Q: The target is the type IV pilus assembly protein PilZ from Gallaecimonas, possibly one domain of it: MIEIDELRRLRRLEIDTPVTLVIEEDQLQGHCSDLSGKGMALILGRAVDPGTRVMVKLEGGMENLPPFVAEAMVVRCDPADKGFVVGVSFEI

The starting nanobody is: QVQLVESGGALVQPGGSLRLSCAASGFNLGYVTMRWYRQAPGKEREWVAGMLGFLGTTSYEDSVKGRFTISRDDARNTVYLQMNSLKPEDTAVYYCNVLLYTRYWGQGTQVTVSS

Backbone model:
Amino acid sequence: MIEIDELRRLRRLEIDTPVTLVIEEDQLQGHCSDLSGKGMALILGRAVDPGTRVMVKLEGGMENLPPFVAEAMVVRCDPADKGFVVGVSFEI
Amino acid sequence: QVQLVESGGALVQPGGSLRLSCAASGFNLGYVTMRWYRQAPGKEREWVAGMLGFLGTTSYEDSVKGRFTISRDDARNTVYLQMNSLKPEDTAVYYCNVLLYTRYWGQGTQVTVSS
């Protein structure tokens, strides 16, 4: 059972905001194209394998989003016209 | 100067209820994942529940689902754990925890469920 009524307005937000992924000791810059209470869709310049644990960082200030740091796991990575579309699922 | 202060632990009878508080200072709870852990004597600290920053998504350990509810009061920068239908197995020190660039822990609050 999920859903919290307060999250209806955040279920899946189509956005375009910079994001930093921290993978072990490496950092990868990209953009978040979708944000929900459960995860993000990211556009990255390189592939990241499903099953990889990452920390995602949003700096805030764009799209009226506050700063945000969370742990997540990559659940899909698909080639696209310019880079890769990477889906991550938040780990709570 | 990150601080987490738990309160609300007490001695209660089986079947009773308690509400724990975790007051945070030095950061905004909406920017991070907040979690409750507990540690019983002689056991490892175990995850109980968590809440994902301003997105508000919650998750619970199976043994507490339906009995425990995590919530947040942004005006007070405080997270709560409402514990209902308490069992002797819930006896533990309860800790709140956040991850910034490292994990920060409170000092804990003792919950004892006994006749």
């Amino acid at each position: 059972m999920i859903e919290i009524d307060e999250l209806r307005r955040l279920r899946r937000l189509e956005i375009d905001t910079p994001v930093t992924l921290v993978i072990e000791e490496d950092q990868l810059q990209g953009h978040c194209s979708d944000l929900s209470g459960k995860g993000m869709a990211l556009i990255l310049g390189r592939a990241v394998d499903p099953g990889t644990r990452v920390m995602v960082k949003l700096e805030g200030g764009m799209e009226n989003l506050p700063p945000f740091v969370a742990e997540a796991m990559v659940v899909r990575c698909d080639p696209a016209d310019k880079g890769f579309v990477v889906g991550v699922s938040f780990e709570i | 100067q990150v601080q987490l202060v738990e309160s609300g632990g007490a001695l209660v009878q089986p079947g009773g209820s308690l509400r724990l508080s975790c007051a945070a200072s030095g950061f905004n709870l909406g920017y991070v994942t907040m979690r409750w852990y507990r540690q019983a004597p002689g056991k490892e600290r175990e995850w109980v529940a968590g809440m994902l920053g301003f997105l508000g998504t919650t998750s619970y350990e199976d043994s507490v689902k339906g009995r425990f509810t995590i919530s947040r009061d942004d005006a007070r920068n405080t997270v709560y754990l409402q514990m209902n239908s308490l069992k002797p197995e819930d006896t533990a020190v309860y800790y709140c925890n956040v991850l910034l660039y490292t994990r920060y822990w409170g000092q804990g609050t003792q919950v004892t469920v006994s006749s």

How does it sit?

A: All structures and binding verdicts here come from computation, not experiment. Numbering is sequential along each chain, without an antibody scheme.

In CDR1, Y31 rests on target P66 and P67 and pairs backbones with V69. CDR2's L52, F54 and L55 cover a hydrophobic patch around target F68. CDR3's L99 lies against target M55 and E71, and binder R35 and R103 both form salt bridges with that glutamate.

Q: What does R103→H in CDR3 do?

A: It ranks better and becomes the reference, the design that later changes build on. The salt bridge to target E71 becomes a hydrogen bond. Binder T33 leaves target I92 to bond with V69's backbone, and binder L99 gains packing on target V69 and A70. The shorter side chain may permit closer seating.

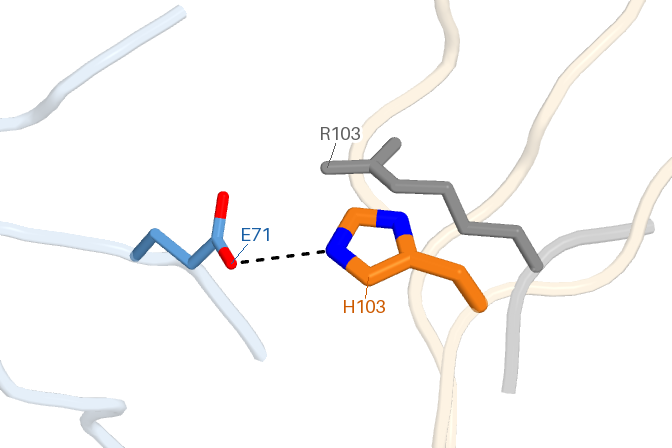
R103→H beside target E71, with the old side chain gray, the new orange and the target blue. Here and below, any dashes link polar atoms that lie close in one sampled model; the description keeps to bonds found in a majority of the models.

Q: And G56→S in CDR2 with L100→V in CDR3?

A: The ranking is about level, so the reference stays. Serine adds a hydrogen bond to target R8, while position 100 only grazes the target with either side chain.

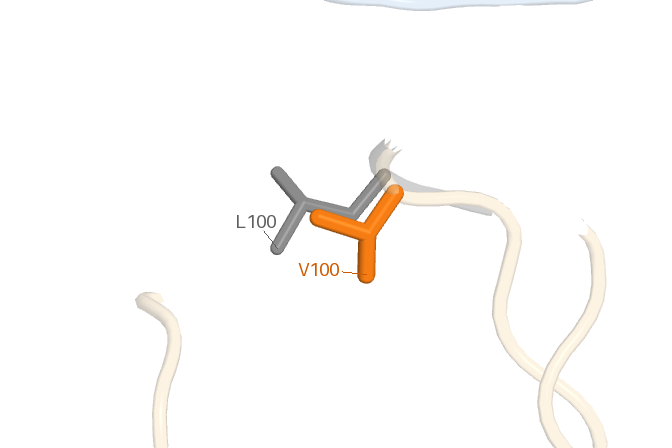
L100→V, with no target residue near enough to draw.

Q: What about T57→Y in CDR2 with L99→R?

A: Predicted affinity falls. Tyrosine reaches target K38 but loses threonine's bond to the G37 backbone. Arginine gains a salt bridge to target E71 but gives up V69 and A70, and binder H103 loses its hydrogen bond. Either change could be responsible.

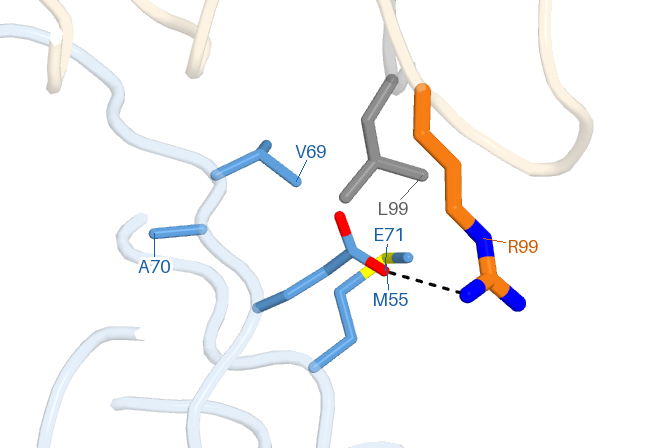
L99→R beside target M55, V69, A70 and E71.

Q: How do G50→R, G56→A and S59→E fare in CDR2?

A: They rank far worse, with no reliable placement predicted. Binder G50 and S59 lie by target I92 in the reference, so larger, charged residues may suit that hydrophobic neighbour poorly.

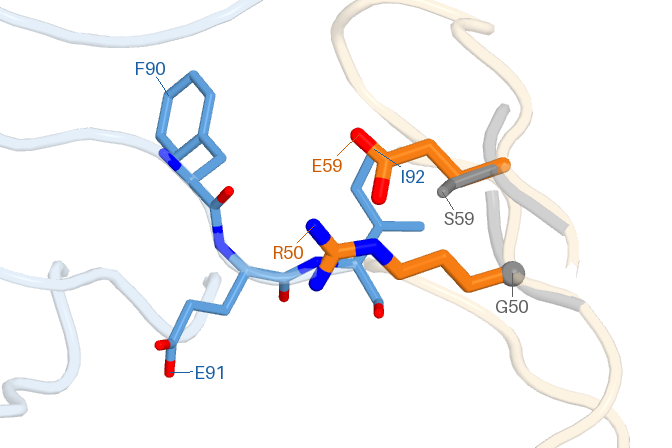
G50→R and S59→E overlaid on the reference pose, near target F90, E91 and I92.

Q: And L52→N with L100→D?

A: Predicted affinity falls sharply, and the binding position becomes uncertain. Binder L52 normally nestles against target F68, F90 and I92, which probably disfavor polar asparagine, though the aspartate may contribute.

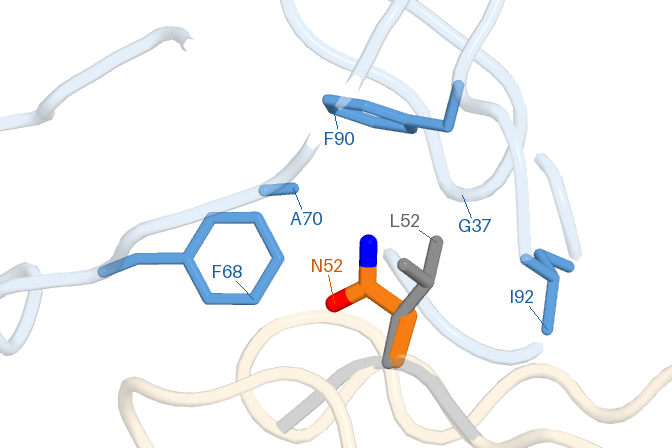
L52→N overlaid on the reference pose, near target F68, F90 and I92.

Q: What follows from F54→K with L55→W?

A: The pair is far inferior by the score and cannot be placed confidently. Phenylalanine covers target I4, L65, P66 and F68 in the reference, and leucine covers L7, F68 and F90. Added charge or bulk could disrupt this nonpolar fit.

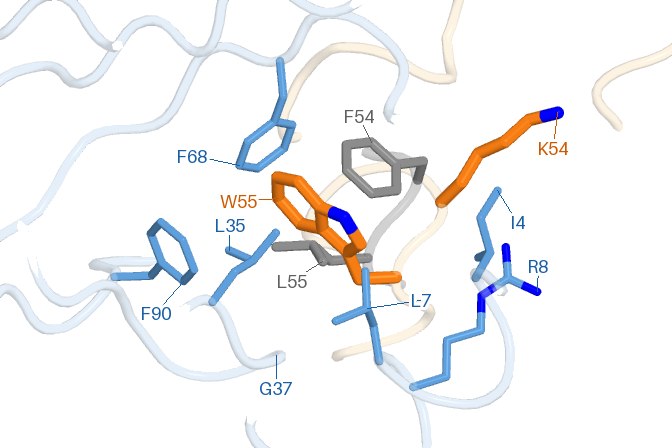
F54→K and L55→W overlaid on the reference pose, near target I4, L7, F68 and F90.

Q: What does G56→S do alone?

A: Predicted affinity is essentially unchanged, and glycine stays. Serine touches and hydrogen-bonds to target R8, where glycine has no steady contact. That bond may merely replace one with water.

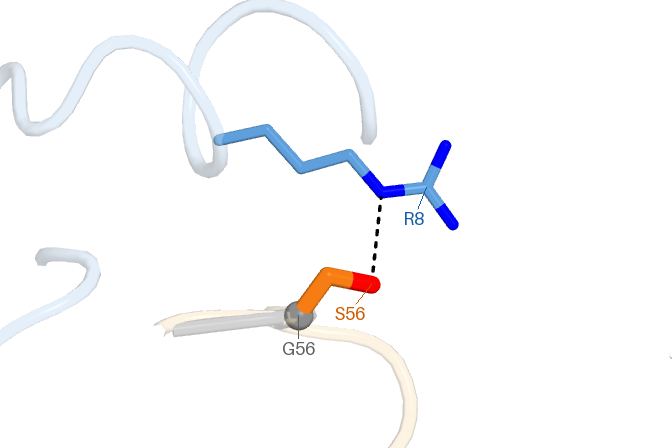
G56→S beside target R8.

Q: And F54→G with L99→I?

A: This round ranks far worse, with no dependable pose. Glycine removes the ring lying on target P66 and F68, while isoleucine branches differently beside V69 and A70. Their effects cannot be separated.

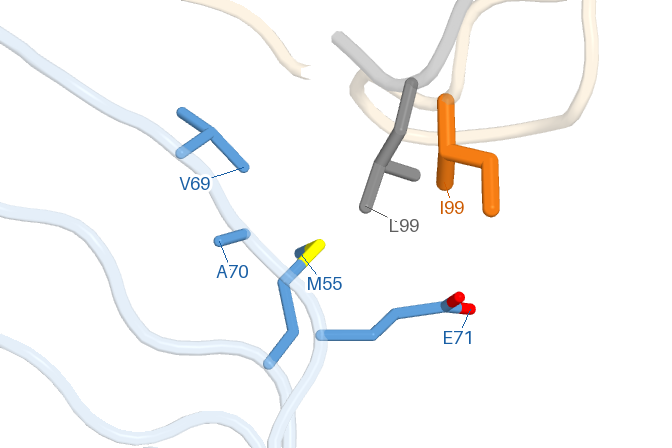
L99→I overlaid on the reference pose, near target M55, V69, A70 and E71.

Q: How about Y31→F, G50→L and L99→R?

A: Predicted affinity falls steeply, leaving the new contacts unknown. The changes remove a hydroxyl from the ring on target P66 and P67, add bulk near I92 and bring charge toward V69. Any might matter.

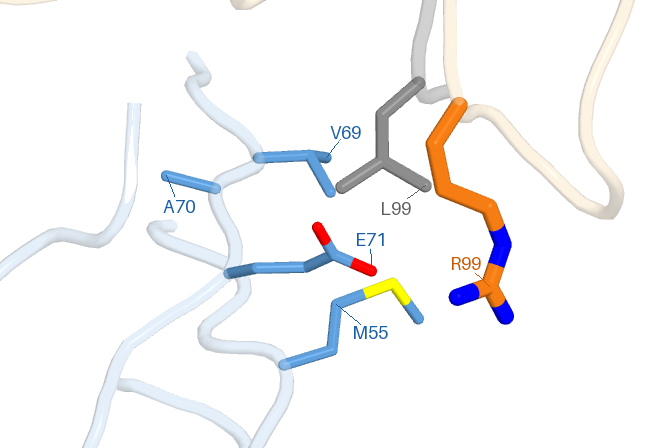
L99→R overlaid on the reference pose, near target M55, V69, A70 and E71.

Q: And L99→E by itself?

A: It is far inferior by the score, without a settled placement. Leucine fits against target M55, V69, A70 and E71. Glutamate probably sacrifices that packing and repels E71.

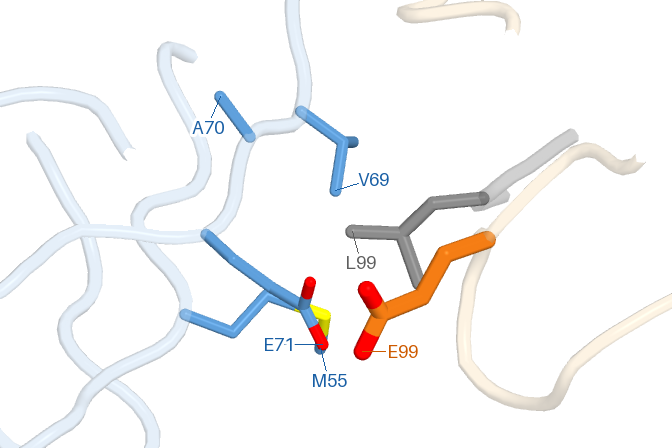
L99→E overlaid on the reference pose, near target M55, V69, A70 and E71.

Q: What about L52→M with S59→T?

A: They rank far worse, and no trustworthy pose emerges. Both original residues touch target I92, but the contacts do not explain why such conservative changes cost so much.

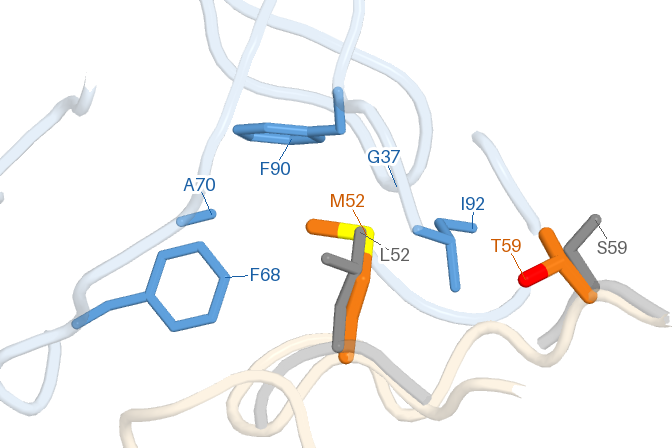
L52→M and S59→T overlaid on the reference pose, near target F68, F90 and I92.

Q: And L99→F with L100→V?

A: Predicted affinity rises, and both enter the reference. Phenylalanine keeps leucine's partners, while valine makes no steady contact. Binder Y101 now meets target M55, K57 and V69, though binder T33 loses its hydrogen bond. Since L100→V appears in an earlier neutral pair, the larger ring is the likelier cause, but it is not tested alone.

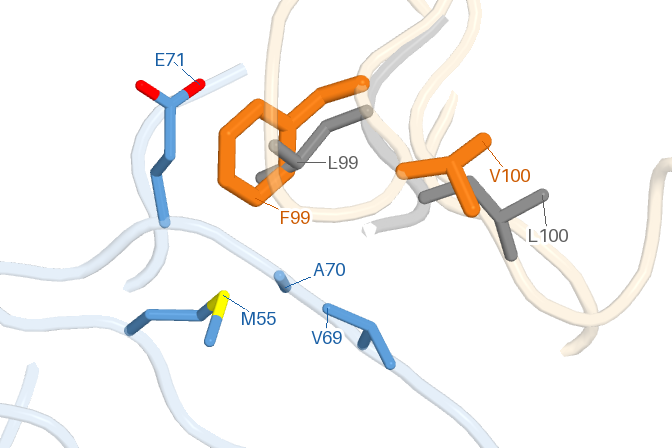
L99→F and L100→V with target M55, V69, A70 and E71.

Q: What comes of T33→M in CDR1 with F54→G and T58→K in CDR2?

A: The variant ranks far worse and has no clear placement. Both threonines only skim the target, so losing the ring against target L65, P66 and F68 is a plausible, unproven cause.

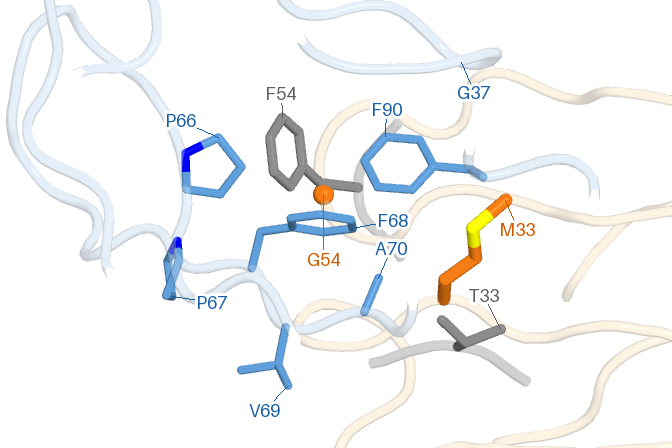
T33→M and F54→G near target P66, F68, V69 and A70.

Q: And R35→N, T57→V and F99→Y?

A: Together they are far inferior by the score, with the pose unresolved. Asparagine cannot keep arginine's salt bridge to target E71, valine lacks threonine's hydroxyl near G37, and tyrosine adds polarity near target M55. The cost may be shared.

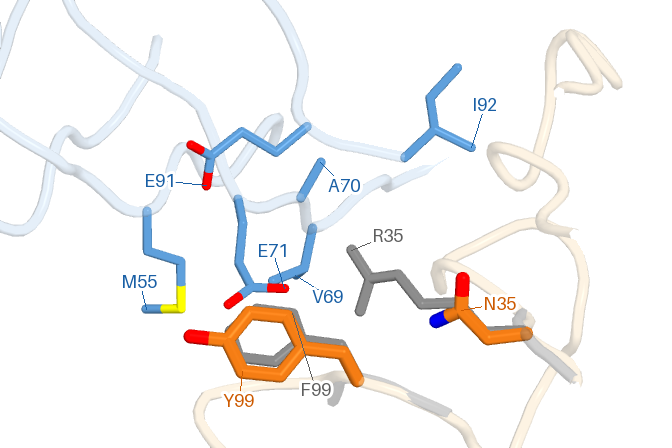
F99→Y and R35→N overlaid on the reference pose, near target M55, E71 and I92.

Q: What does Y31→H do alone?

A: Predicted affinity falls a long way, and placement is uncertain. Histidine could still make the backbone bond to target V69, so its smaller, more polar ring probably serves P66 and P67 less well than tyrosine's.

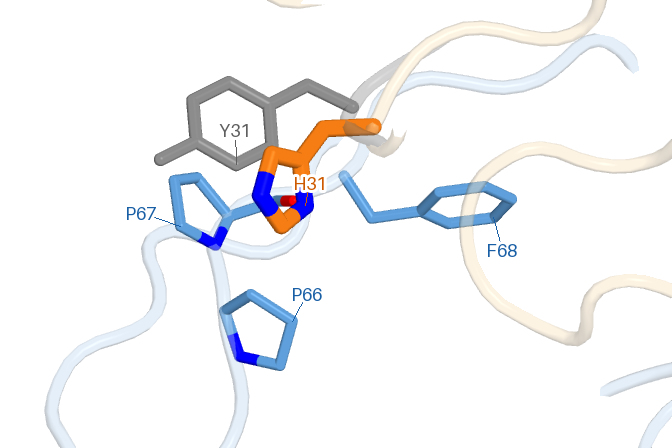
Y31→H overlaid on the reference pose, near target P66, P67 and F68.

Q: And T33→I with Y101→V in CDR3?

A: They rank far worse, with no reliable pose. Valine removes the ring on target M55, K57 and V69, while isoleucine enlarges a residue that just brushes V69, A70 and E91. Either could hurt.

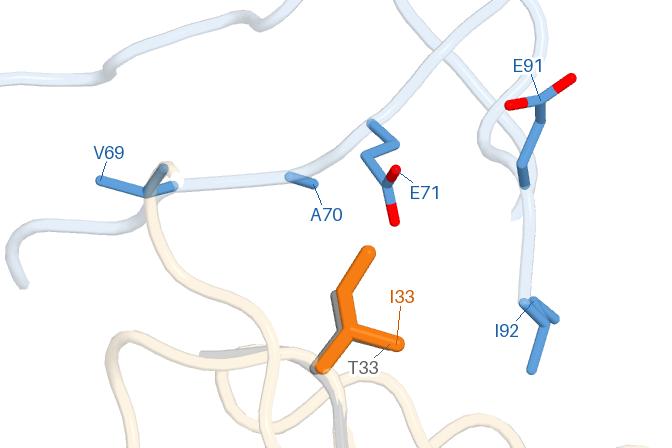
T33→I overlaid on the reference pose, near target V69, A70 and E91.

Q: How about T33→Y, L55→M and G56→N?

A: The trio is superior by the score and joins the reference. The pose shifts. Tyrosine, replacing a lightly engaged threonine, lies on target F68 and F90 and bonds to G37's backbone. Binder position 55 keeps target L35 but trades G37, F68 and F90 for L10, R12 and L13. Asparagine pairs backbones with target R8.

Binder R35 loses its salt bridge and bonds to the backbones of target E71 and F90, while framework Y37 bonds to that of target I92. Tyrosine may take over the central patch and free methionine to reach further, but no change is isolated.

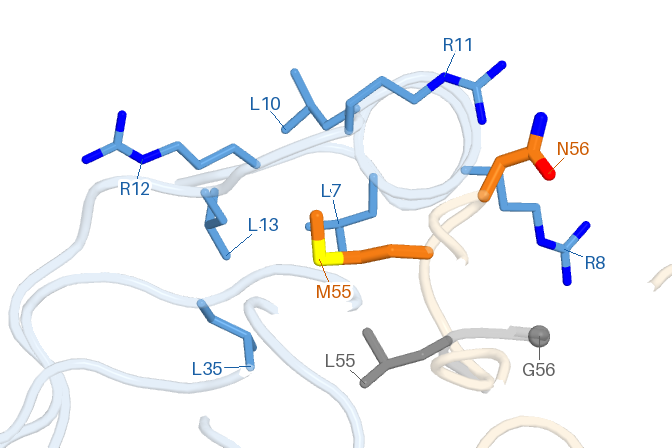
L55→M and G56→N near target R8, L10, R12, L13 and L35.

Q: And V32→S in CDR1 with F54→W and H103→Y?

A: Predicted affinity falls heavily, with no convincing placement. Valine has little target contact but may support its loop. The larger rings may crowd target L35, L58, P66 and F68, or disturb the bond to E71.

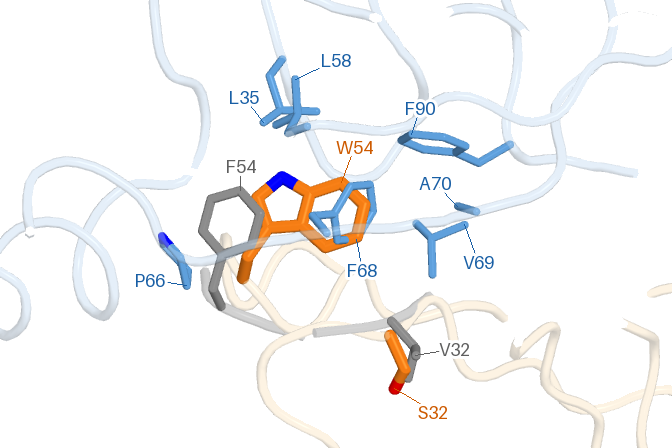
F54→W and V32→S overlaid on the reference pose, near target L35, L58, P66 and F68.

Q: Which design is best overall?

A: The one carrying T33→Y, L55→M, G56→N, L99→F, L100→V and R103→H. It ranks far better than the start, and its predicted interface is confident: QVQLVESGGALVQPGGSLRLSCAASGFNLGYVYMRWYRQAPGKEREWVAGMLGFMNTTSYEDSVKGRFTISRDDARNTVYLQMNSLKPEDTAVYYCNVFVYTHYWGQGTQVTVSS

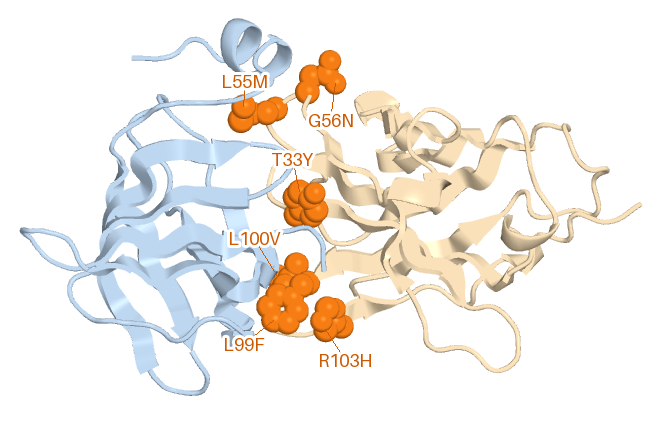
The final complex, target pale blue and binder pale orange, with changed side chains as orange spheres.

Q: What does this target want from a binder?

A: The predictions favor hydrophobic cover around target F68 from binder Y33, L52 and F54, with binder M55 extending toward target L10 and L13. They favor tyrosine at binder position 31 against the target's prolines, and aromatic F99 and Y101 over target M55. Binder R35, N56 and T57 supply hydrogen bonds to the target backbone, and histidine outranks arginine at 103 beside target E71.

The clearest things to avoid are glutamate at binder position 99 and histidine at 31. Replacing L52 or F54, or enlarging G50, also ranks poorly, though only combined changes show this. An added hydrogen bond or salt bridge does not guarantee higher predicted affinity.